Nanobody mutations against a bacterial HTH cro/C1-type domain-containing protein

Target, the HTH cro/C1-type domain-containing protein: MKTTFGEYIRLLRNKNELTLTQLAAKLDLDSANLSKIENGKRDFDEKRLPKLAKIFKLNLTELRNEYVTDQIGKHIYETNCTKQLLQVAEEKAEYRRKLNKTLQA

Starting nanobody, numbered sequentially rather than by an antibody scheme: EVKLVESGGGLVQPGGSLRLSCAASGSVLGLATTGWYRQTPGKQRDLVADIDLRDTLNYGDSVKGRFTISRDNTKNTVYLQMNSLKPEDTAVYYCYGKIQSGKEYWGQGTQVTVSS

In silico complex, binder last:
Amino acid sequence: MKTTFGEYIRLLRNKNELTLTQLAAKLDLDSANLSKIENGKRDFDEKRLPKLAKIFKLNLTELRNEYVTDQIGKHIYETNCTKQLLQVAEEKAEYRRKLNKTLQA
Amino acid sequence: EVKLVESGGGLVQPGGSLRLSCAASGSVLGLATTGWYRQTPGKQRDLVADIDLRDTLNYGDSVKGRFTISRDNTKNTVYLQMNSLKPEDTAVYYCYGKIQSGKEYWGQGTQVTVSS
Repeated sequence: MKTTFGEYIRLLRNKNELTLTQLAAKLDLDSANLSKIENGKRDFDEKRLPKLAKIFKLNLTELRNEYVTDQIGKHIYETNCTKQLLQVAEEKAEYRRKLNKTLQA
Repeated sequence: EVKLVESGGGLVQPGGSLRLSCAASGSVLGLATTGWYRQTPGKQRDLVADIDLRDTLNYGDSVKGRFTISRDNTKNTVYLQMNSLKPEDTAVYYCYGKIQSGKEYWGQGTQVTVSS
């Protein structure tokens, strides 16, 4: 099963029987802002991931990975990134890894 | 890290029932899909049943109608109710969970033996 990150937040909230107002308060957000986030109309702030993980007793590293993969997938979709362009992006990532190793040597 | 611990396996007569439990560390809702696979010696693990966050259920063909998967979000536990057990159901049963990024977590397995 795949979800956007906003849909994942909504599922977590609903399965834990929290209202928008209750979860928004726990996240230091107003309920309108949280509603937009859940509907994919606004990005979740990465700085709030530790708080989200604490609320739902989730592993923070894995939650961050879910967030990052959703952000990358959204960018690929919004830019119509082709498979060929994605391959070039992976090559640039490898170059950055090699550059970092040279600077540390 | 997600840890999964199975319990409830054992020896049962044909036609009998067993209930397997899988306790997850932390919230079971951190898993996009969770469920059960089984493996007999020399064979690949086969899907028995799984459940996702939208409560979509999938069953292997050979267990459909006899086994029921459920999730208790309060107890962070996934159950497999196995009814009308057959000798062919003899296997090691593994709990598994998959997060949305695709990483899989496996329990250690619990033996189920169906024999007279």

Every structure and binding outcome here is a computational prediction, not a measurement.

Round 1. The starting nanobody is the first template, and the mutation is arginine 54 to proline, in CDR2. Arg54 lies against target Met1 and forms a salt bridge with target Glu7. The variant is predicted to perform worse than the template and is set aside. It has no reliable pose, but proline cannot form that salt bridge and may also distort the loop.

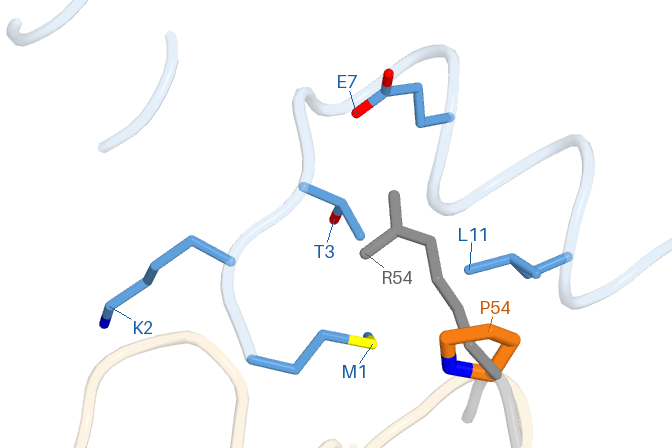
Arginine 54 to proline, overlaid on the template pose, with the old side chain gray, the new one orange, and target residues including Met1 and Glu7 blue. Only one of the repeated predictions is pictured each time, with dashes for its possible hydrogen bonds; the text follows the consensus of the predictions, so the two can differ.

Round 2. Arginine 54 to tyrosine replaces the same partner of target Met1 and Glu7. This mutation reduces predicted binding, so the template stays. No dependable pose emerges; an uncharged ring may be a poor substitute for a long, flexible, positive side chain.

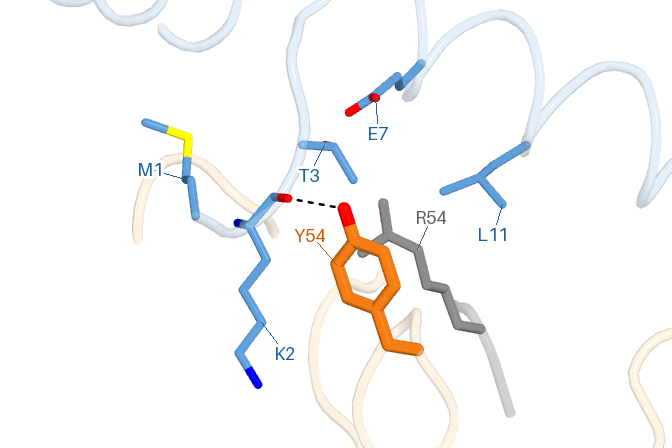
Arginine 54 to tyrosine, with target Met1, Glu7 and Leu11.

Round 3. Leucine 29 to asparagine changes a CDR1 residue that rests against target Lys15. Binding rises, per the model, and the variant becomes the template. Asn29 hydrogen-bonds to the backbone of target Phe56, suggesting that a small amide suits this spot. Target Lys15 also loses its salt bridge with binder Asp55 and its proximity to the like-charged framework Arg71, so relief of repulsion may contribute.

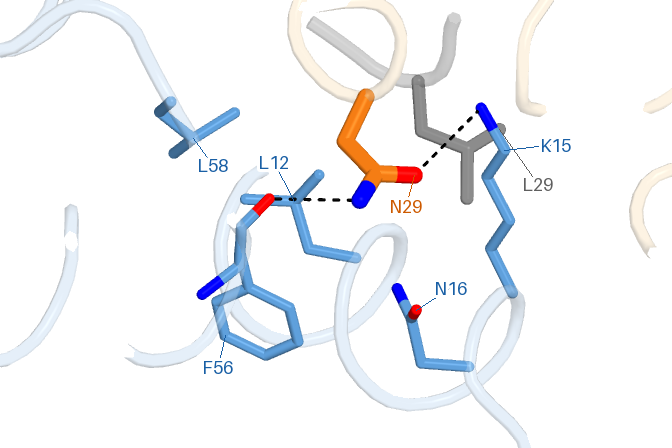
Leucine 29 to asparagine, with target Lys15, Asn16 and Phe56.

Round 4. Serine 27 to alanine and glycine 30 to aspartate both fall in CDR1. Ser27 sits against target loop residues Leu58 and Asn59, while Gly30 grazes target Tyr8 and Leu58. The variant is predicted to perform far worse than the template and is dropped. Its placement is uncertain. A charge beside those largely nonpolar side chains could be costly, but the two effects cannot be separated.

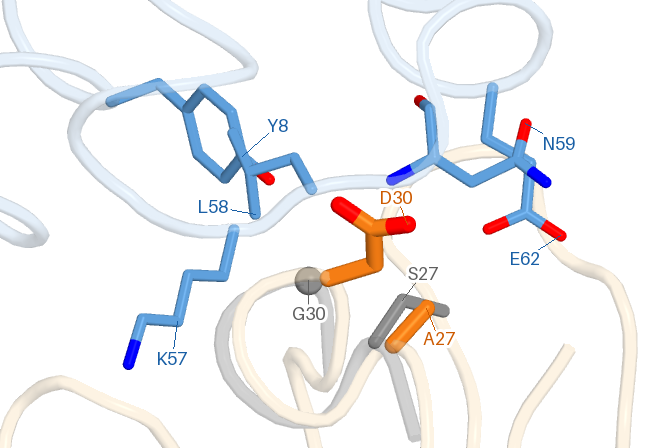
Serine 27 to alanine and glycine 30 to aspartate, overlaid on the template pose, with target Tyr8, Leu58 and Asn59.

Round 5. Aspartate 52 to methionine comes with leucine 53 to valine, in CDR2. Both old residues contact target Met1, and Leu53 also reaches target Tyr8 and Leu11. The pair sharply reduces predicted binding, and the template stands. The model cannot place the variant confidently. Valine may be too short for this hydrophobic patch, though Met52 could equally be responsible.

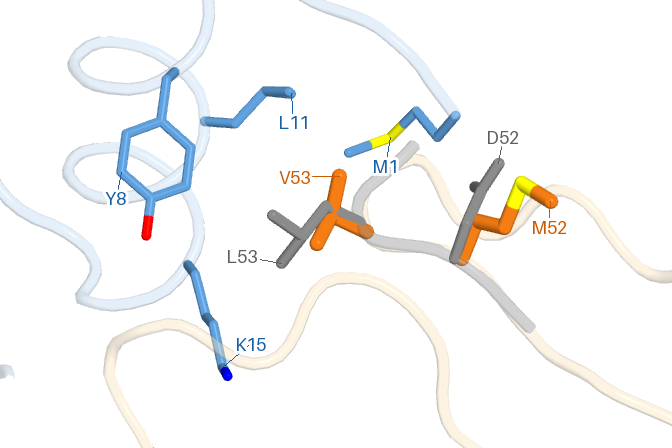
Aspartate 52 to methionine and leucine 53 to valine, overlaid on the template pose, with target Met1, Tyr8 and Leu11.

Round 6. Serine 27 to alanine is now paired with glutamine 100 to lysine, in CDR3. Ser27 touches target Leu58 and Asn59; Gln100 hydrogen-bonds to target Lys2, Thr3 and Glu66. Modelled binding drops, and neither mutation is kept. No trustworthy pose results. Lysine cannot accept hydrogen bonds as an amide does, which may matter, but Ala27 remains a suspect too.

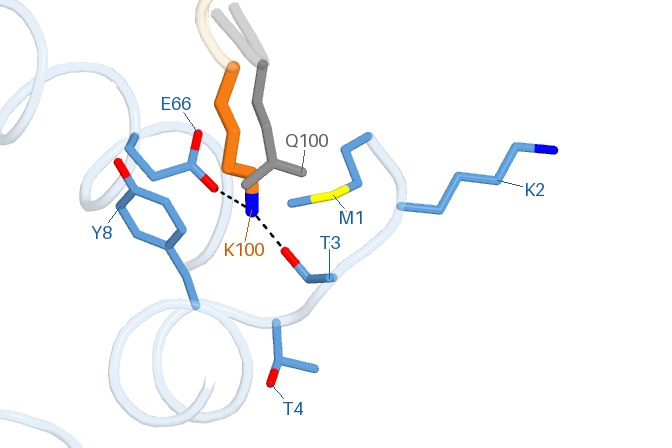
Glutamine 100 to lysine, with target Lys2, Thr3 and Glu66.

Round 7. The mutations are valine 28 to lysine in CDR1, and isoleucine 99 to alanine and tyrosine 105 to histidine in CDR3. Val28 brushes target Lys15, Ile99 leans on target Glu62, and Tyr105 hydrogen-bonds to that same glutamate. The variant is predicted to fare far worse than the template and is discarded. With no credible pose, a positive charge near Lys15 and weakened contact with Glu62 are both only possible explanations.

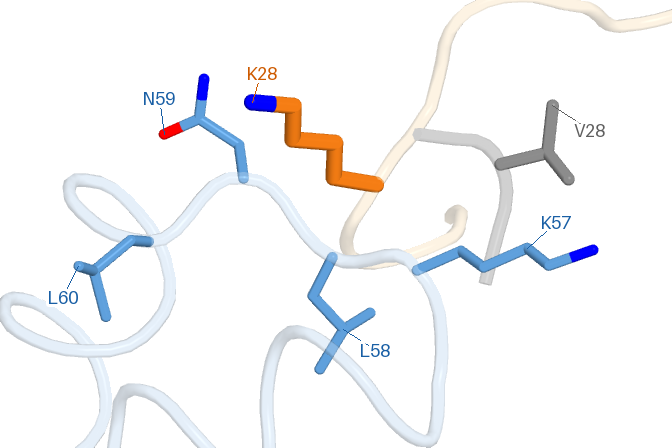
Valine 28 to lysine, overlaid on the template pose, with target Lys57, Leu58 and Asn59.

Round 8. Asparagine 29 to glutamine accompanies leucine 53 to isoleucine. Asn29 bonds to the backbone of target Phe56, and Leu53 contacts target Met1, Tyr8 and Leu11. Together they greatly reduce predicted binding, leaving the template unchanged. The pose is unresolved. Both substitutions preserve chemical character, so length or branching probably matters at one or both sites.

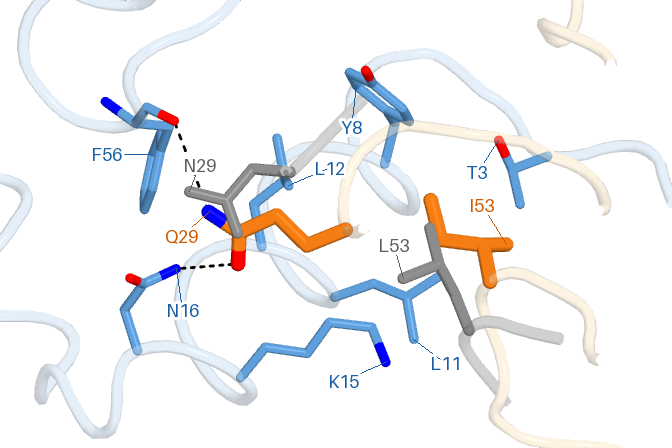
Asparagine 29 to glutamine and leucine 53 to isoleucine, with target Tyr8, Leu11, Lys15 and Phe56.

Round 9. Glutamine 100 to asparagine shortens the residue that hydrogen-bonds to target Lys2, Thr3 and Glu66. Binding rises in the model, and this becomes the template. Asn100 keeps a hydrogen bond to Glu66 and now lies against target Met1, bonding to its backbone. Binder Ala32 also meets Met1. The shorter amide seems to seat the target's N-terminus more snugly.

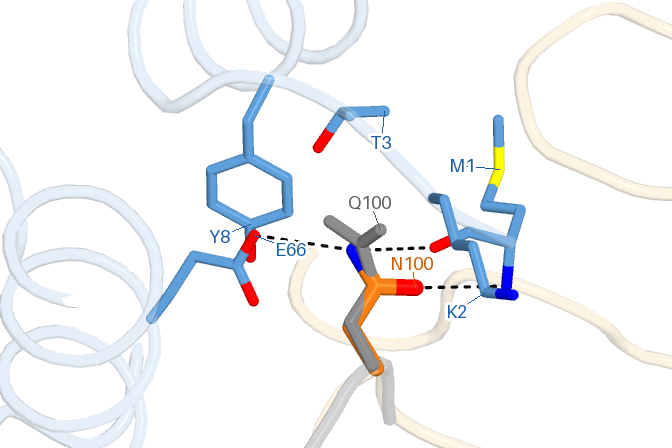
Glutamine 100 to asparagine, with target Met1, Thr3 and Glu66.

Round 10. Arginine 54 to aspartate reverses a charge. Here Arg54 touches target Met1 and Leu11, bonds to the backbone of target Lys2 and pairs with target Glu7. The predicted performance is worse than the template's, so arginine stays. Asp54 still touches Met1 and Leu11, and binder Leu53 gains contact with target Lys15, but the hydrogen bond and salt bridge vanish. A short acid probably lacks both the reach and the charge for them.

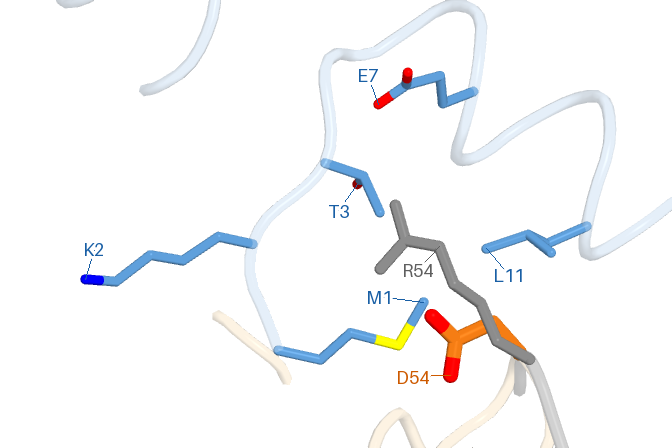
Arginine 54 to aspartate, with target Met1, Lys2, Glu7 and Leu11.

Round 11. This round combines asparagine 29 to tyrosine, glycine 30 to tyrosine and arginine 54 to asparagine. Asn29 bonds to target Phe56, Gly30 skims target Tyr8 and Leu58, and Arg54 engages target Met1, Lys2, Glu7 and Leu11. The set reduces predicted binding severely and is not kept. No convincing pose is found. Adjacent rings may crowd CDR1, and losing arginine may add to the cost.

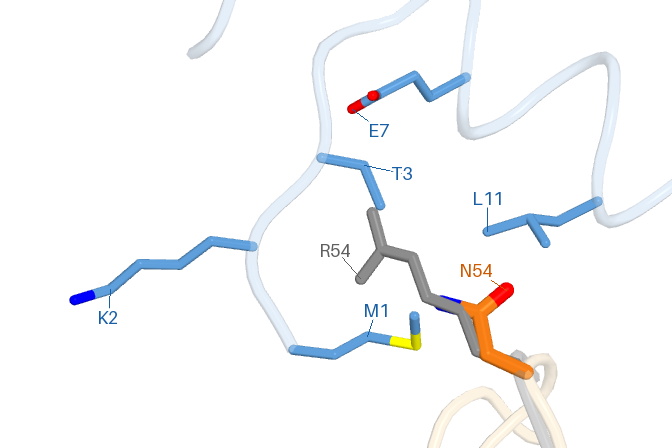
Arginine 54 to asparagine, overlaid on the template pose, with target Met1, Glu7 and Leu11.

Round 12. Isoleucine 99 to leucine and serine 101 to tyrosine both alter CDR3. Ile99 rests on target Glu62, while Ser101 has no consistent target contact. Computed binding rises, and both enter the template. Leu99 still meets Glu62. Tyr101 lies along target helix residues Glu62, Asn65 and Glu66, hydrogen-bonding to Asn65 and, through its backbone, to Glu66. Binder Asn100 adds a bond to target Thr3 and contact with target Tyr8. The ring's added surface is a plausible cause, though neither mutation is tested alone.

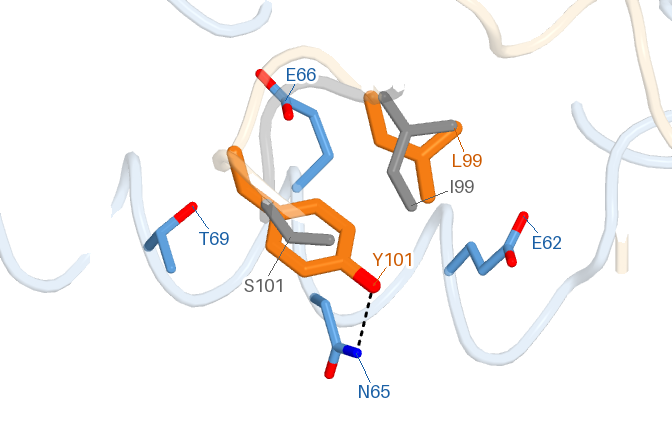
Isoleucine 99 to leucine and serine 101 to tyrosine, with target Glu62, Asn65 and Glu66.

Round 13. Serine 27 to glycine removes a side chain that now sits against target Asn59. The variant is predicted to do worse than the template, so serine remains. Gly27 only grazes target Lys57, Leu58 and Asn59. Binder Gly30 gains a backbone bond to target Tyr8 and binder Lys103 a salt bridge with target Glu62, but Asn100 loses its bond to target Met1. Thinner contact and a looser loop may outweigh the gains.

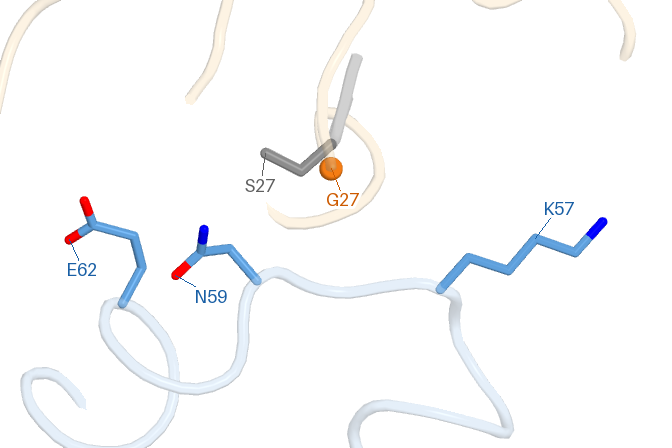
Serine 27 to glycine, with target Lys57, Asn59 and Glu62.

Round 14. Threonine 34 to glutamate, in CDR1, joins aspartate 52 to asparagine and leucine 53 to methionine. Thr34 has no lasting target contact, Asp52 touches target Met1, and Leu53 touches target Met1, Tyr8, Leu11 and Lys15. The combination boosts predicted binding and becomes the template. Glu34 makes no regular contact, Asn52 stays against Met1, and Met53 meets target Met1, Leu11 and Leu12. Binder Val28 and Asn29 gain backbone bonds to Lys15 and Ser27 regains target Leu58, while Ala32 leaves Met1. Flexible methionine may fit the hydrophobic helix face better, but no single mutation can be credited.

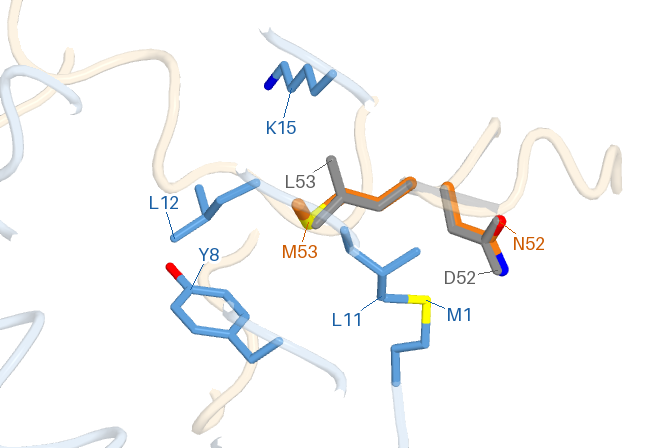
Aspartate 52 to asparagine and leucine 53 to methionine, with target Met1, Leu11, Leu12 and Lys15.

Round 15. Arginine 54 to asparagine is made alone, in a template where Arg54 simply lies against target Leu11. Binding drops, per the model, and arginine is retained. Asn54 makes only glancing contact with target Met1 and Leu11. Binder Gly30 and Met53 pick up target Tyr8, but Asn29 loses its bonds to target Lys15 and Asn16, and Asn100 its bond to Met1. Arginine is preferred even without its salt bridge, so its length may help position the binder.

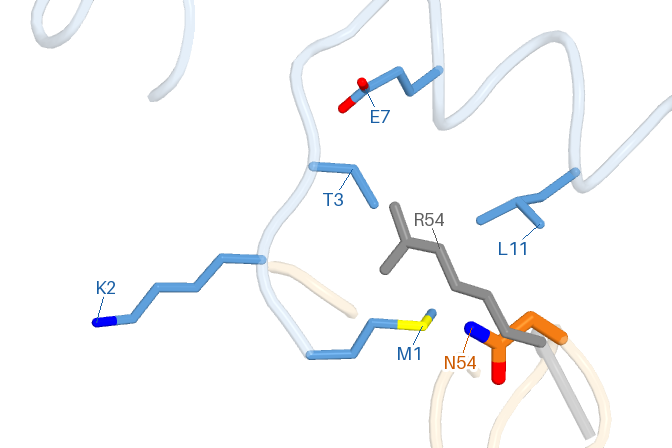
Arginine 54 to asparagine, with target Met1, Glu7 and Leu11.

Round 16. Aspartate 55 to glycine changes a CDR2 residue that by now has no persistent target contact. The variant is predicted to perform about on par with the template, which is kept. Gly55 also stays clear of the target, which probably explains the indifference.

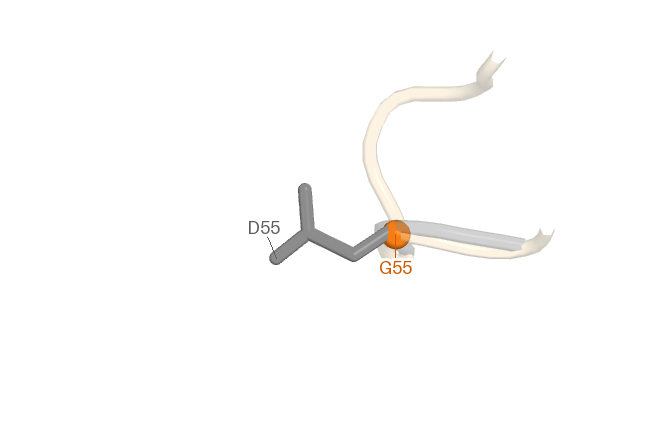
Aspartate 55 to glycine, with no target residue near enough to be drawn.

The best design overall comes from round 14, carrying Asn29, Glu34, Asn52, Met53, Leu99, Asn100 and Tyr101. It is predicted to bind far better than the start, with a confidently modelled interface.

Final sequence: EVKLVESGGGLVQPGGSLRLSCAASGSVNGLATEGWYRQTPGKQRDLVADINMRDTLNYGDSVKGRFTISRDNTKNTVYLQMNSLKPEDTAVYYCYGKLNYGKEYWGQGTQVTVSS

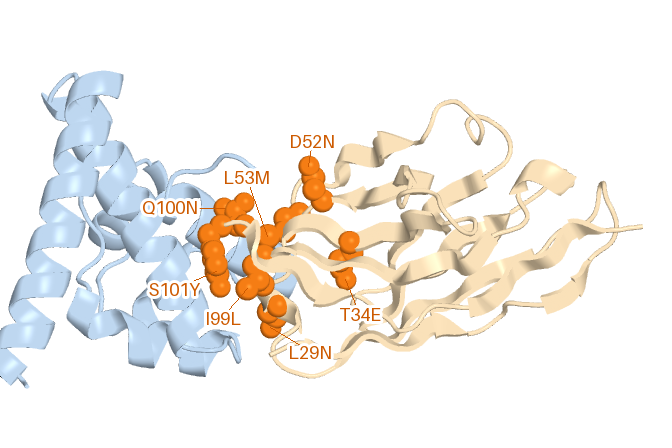
The final complex, with the target pale blue, the binder pale orange and side chains that differ from the start as orange spheres.

The predictions favor short amides at binder positions 29 and 100, each supported by a single mutation. Asn29 bonds to target Lys15, Asn16 and Phe56, while Asn100 bridges the target's N-terminus and Glu66. In CDR2, they favor a flexible hydrophobic residue at 53 against target Met1, Leu11 and Leu12, and arginine at 54. The target helix bearing Glu62, Asn65 and Glu66 appears to suit leucine at 99 and tyrosine at 101, with Lys103 and Tyr105 as polar partners for Glu62. Support for Met53, Leu99 and Tyr101 comes only from combined mutations. Serine suits position 27, and 55 tolerates glycine.

The predictions disfavor glycine at 27 and proline, tyrosine, aspartate or asparagine at 54. More tentatively, since they appear only in combinations, they argue against larger residues at 29 and 30, valine or isoleucine at 53, and lysine at 28 or 100.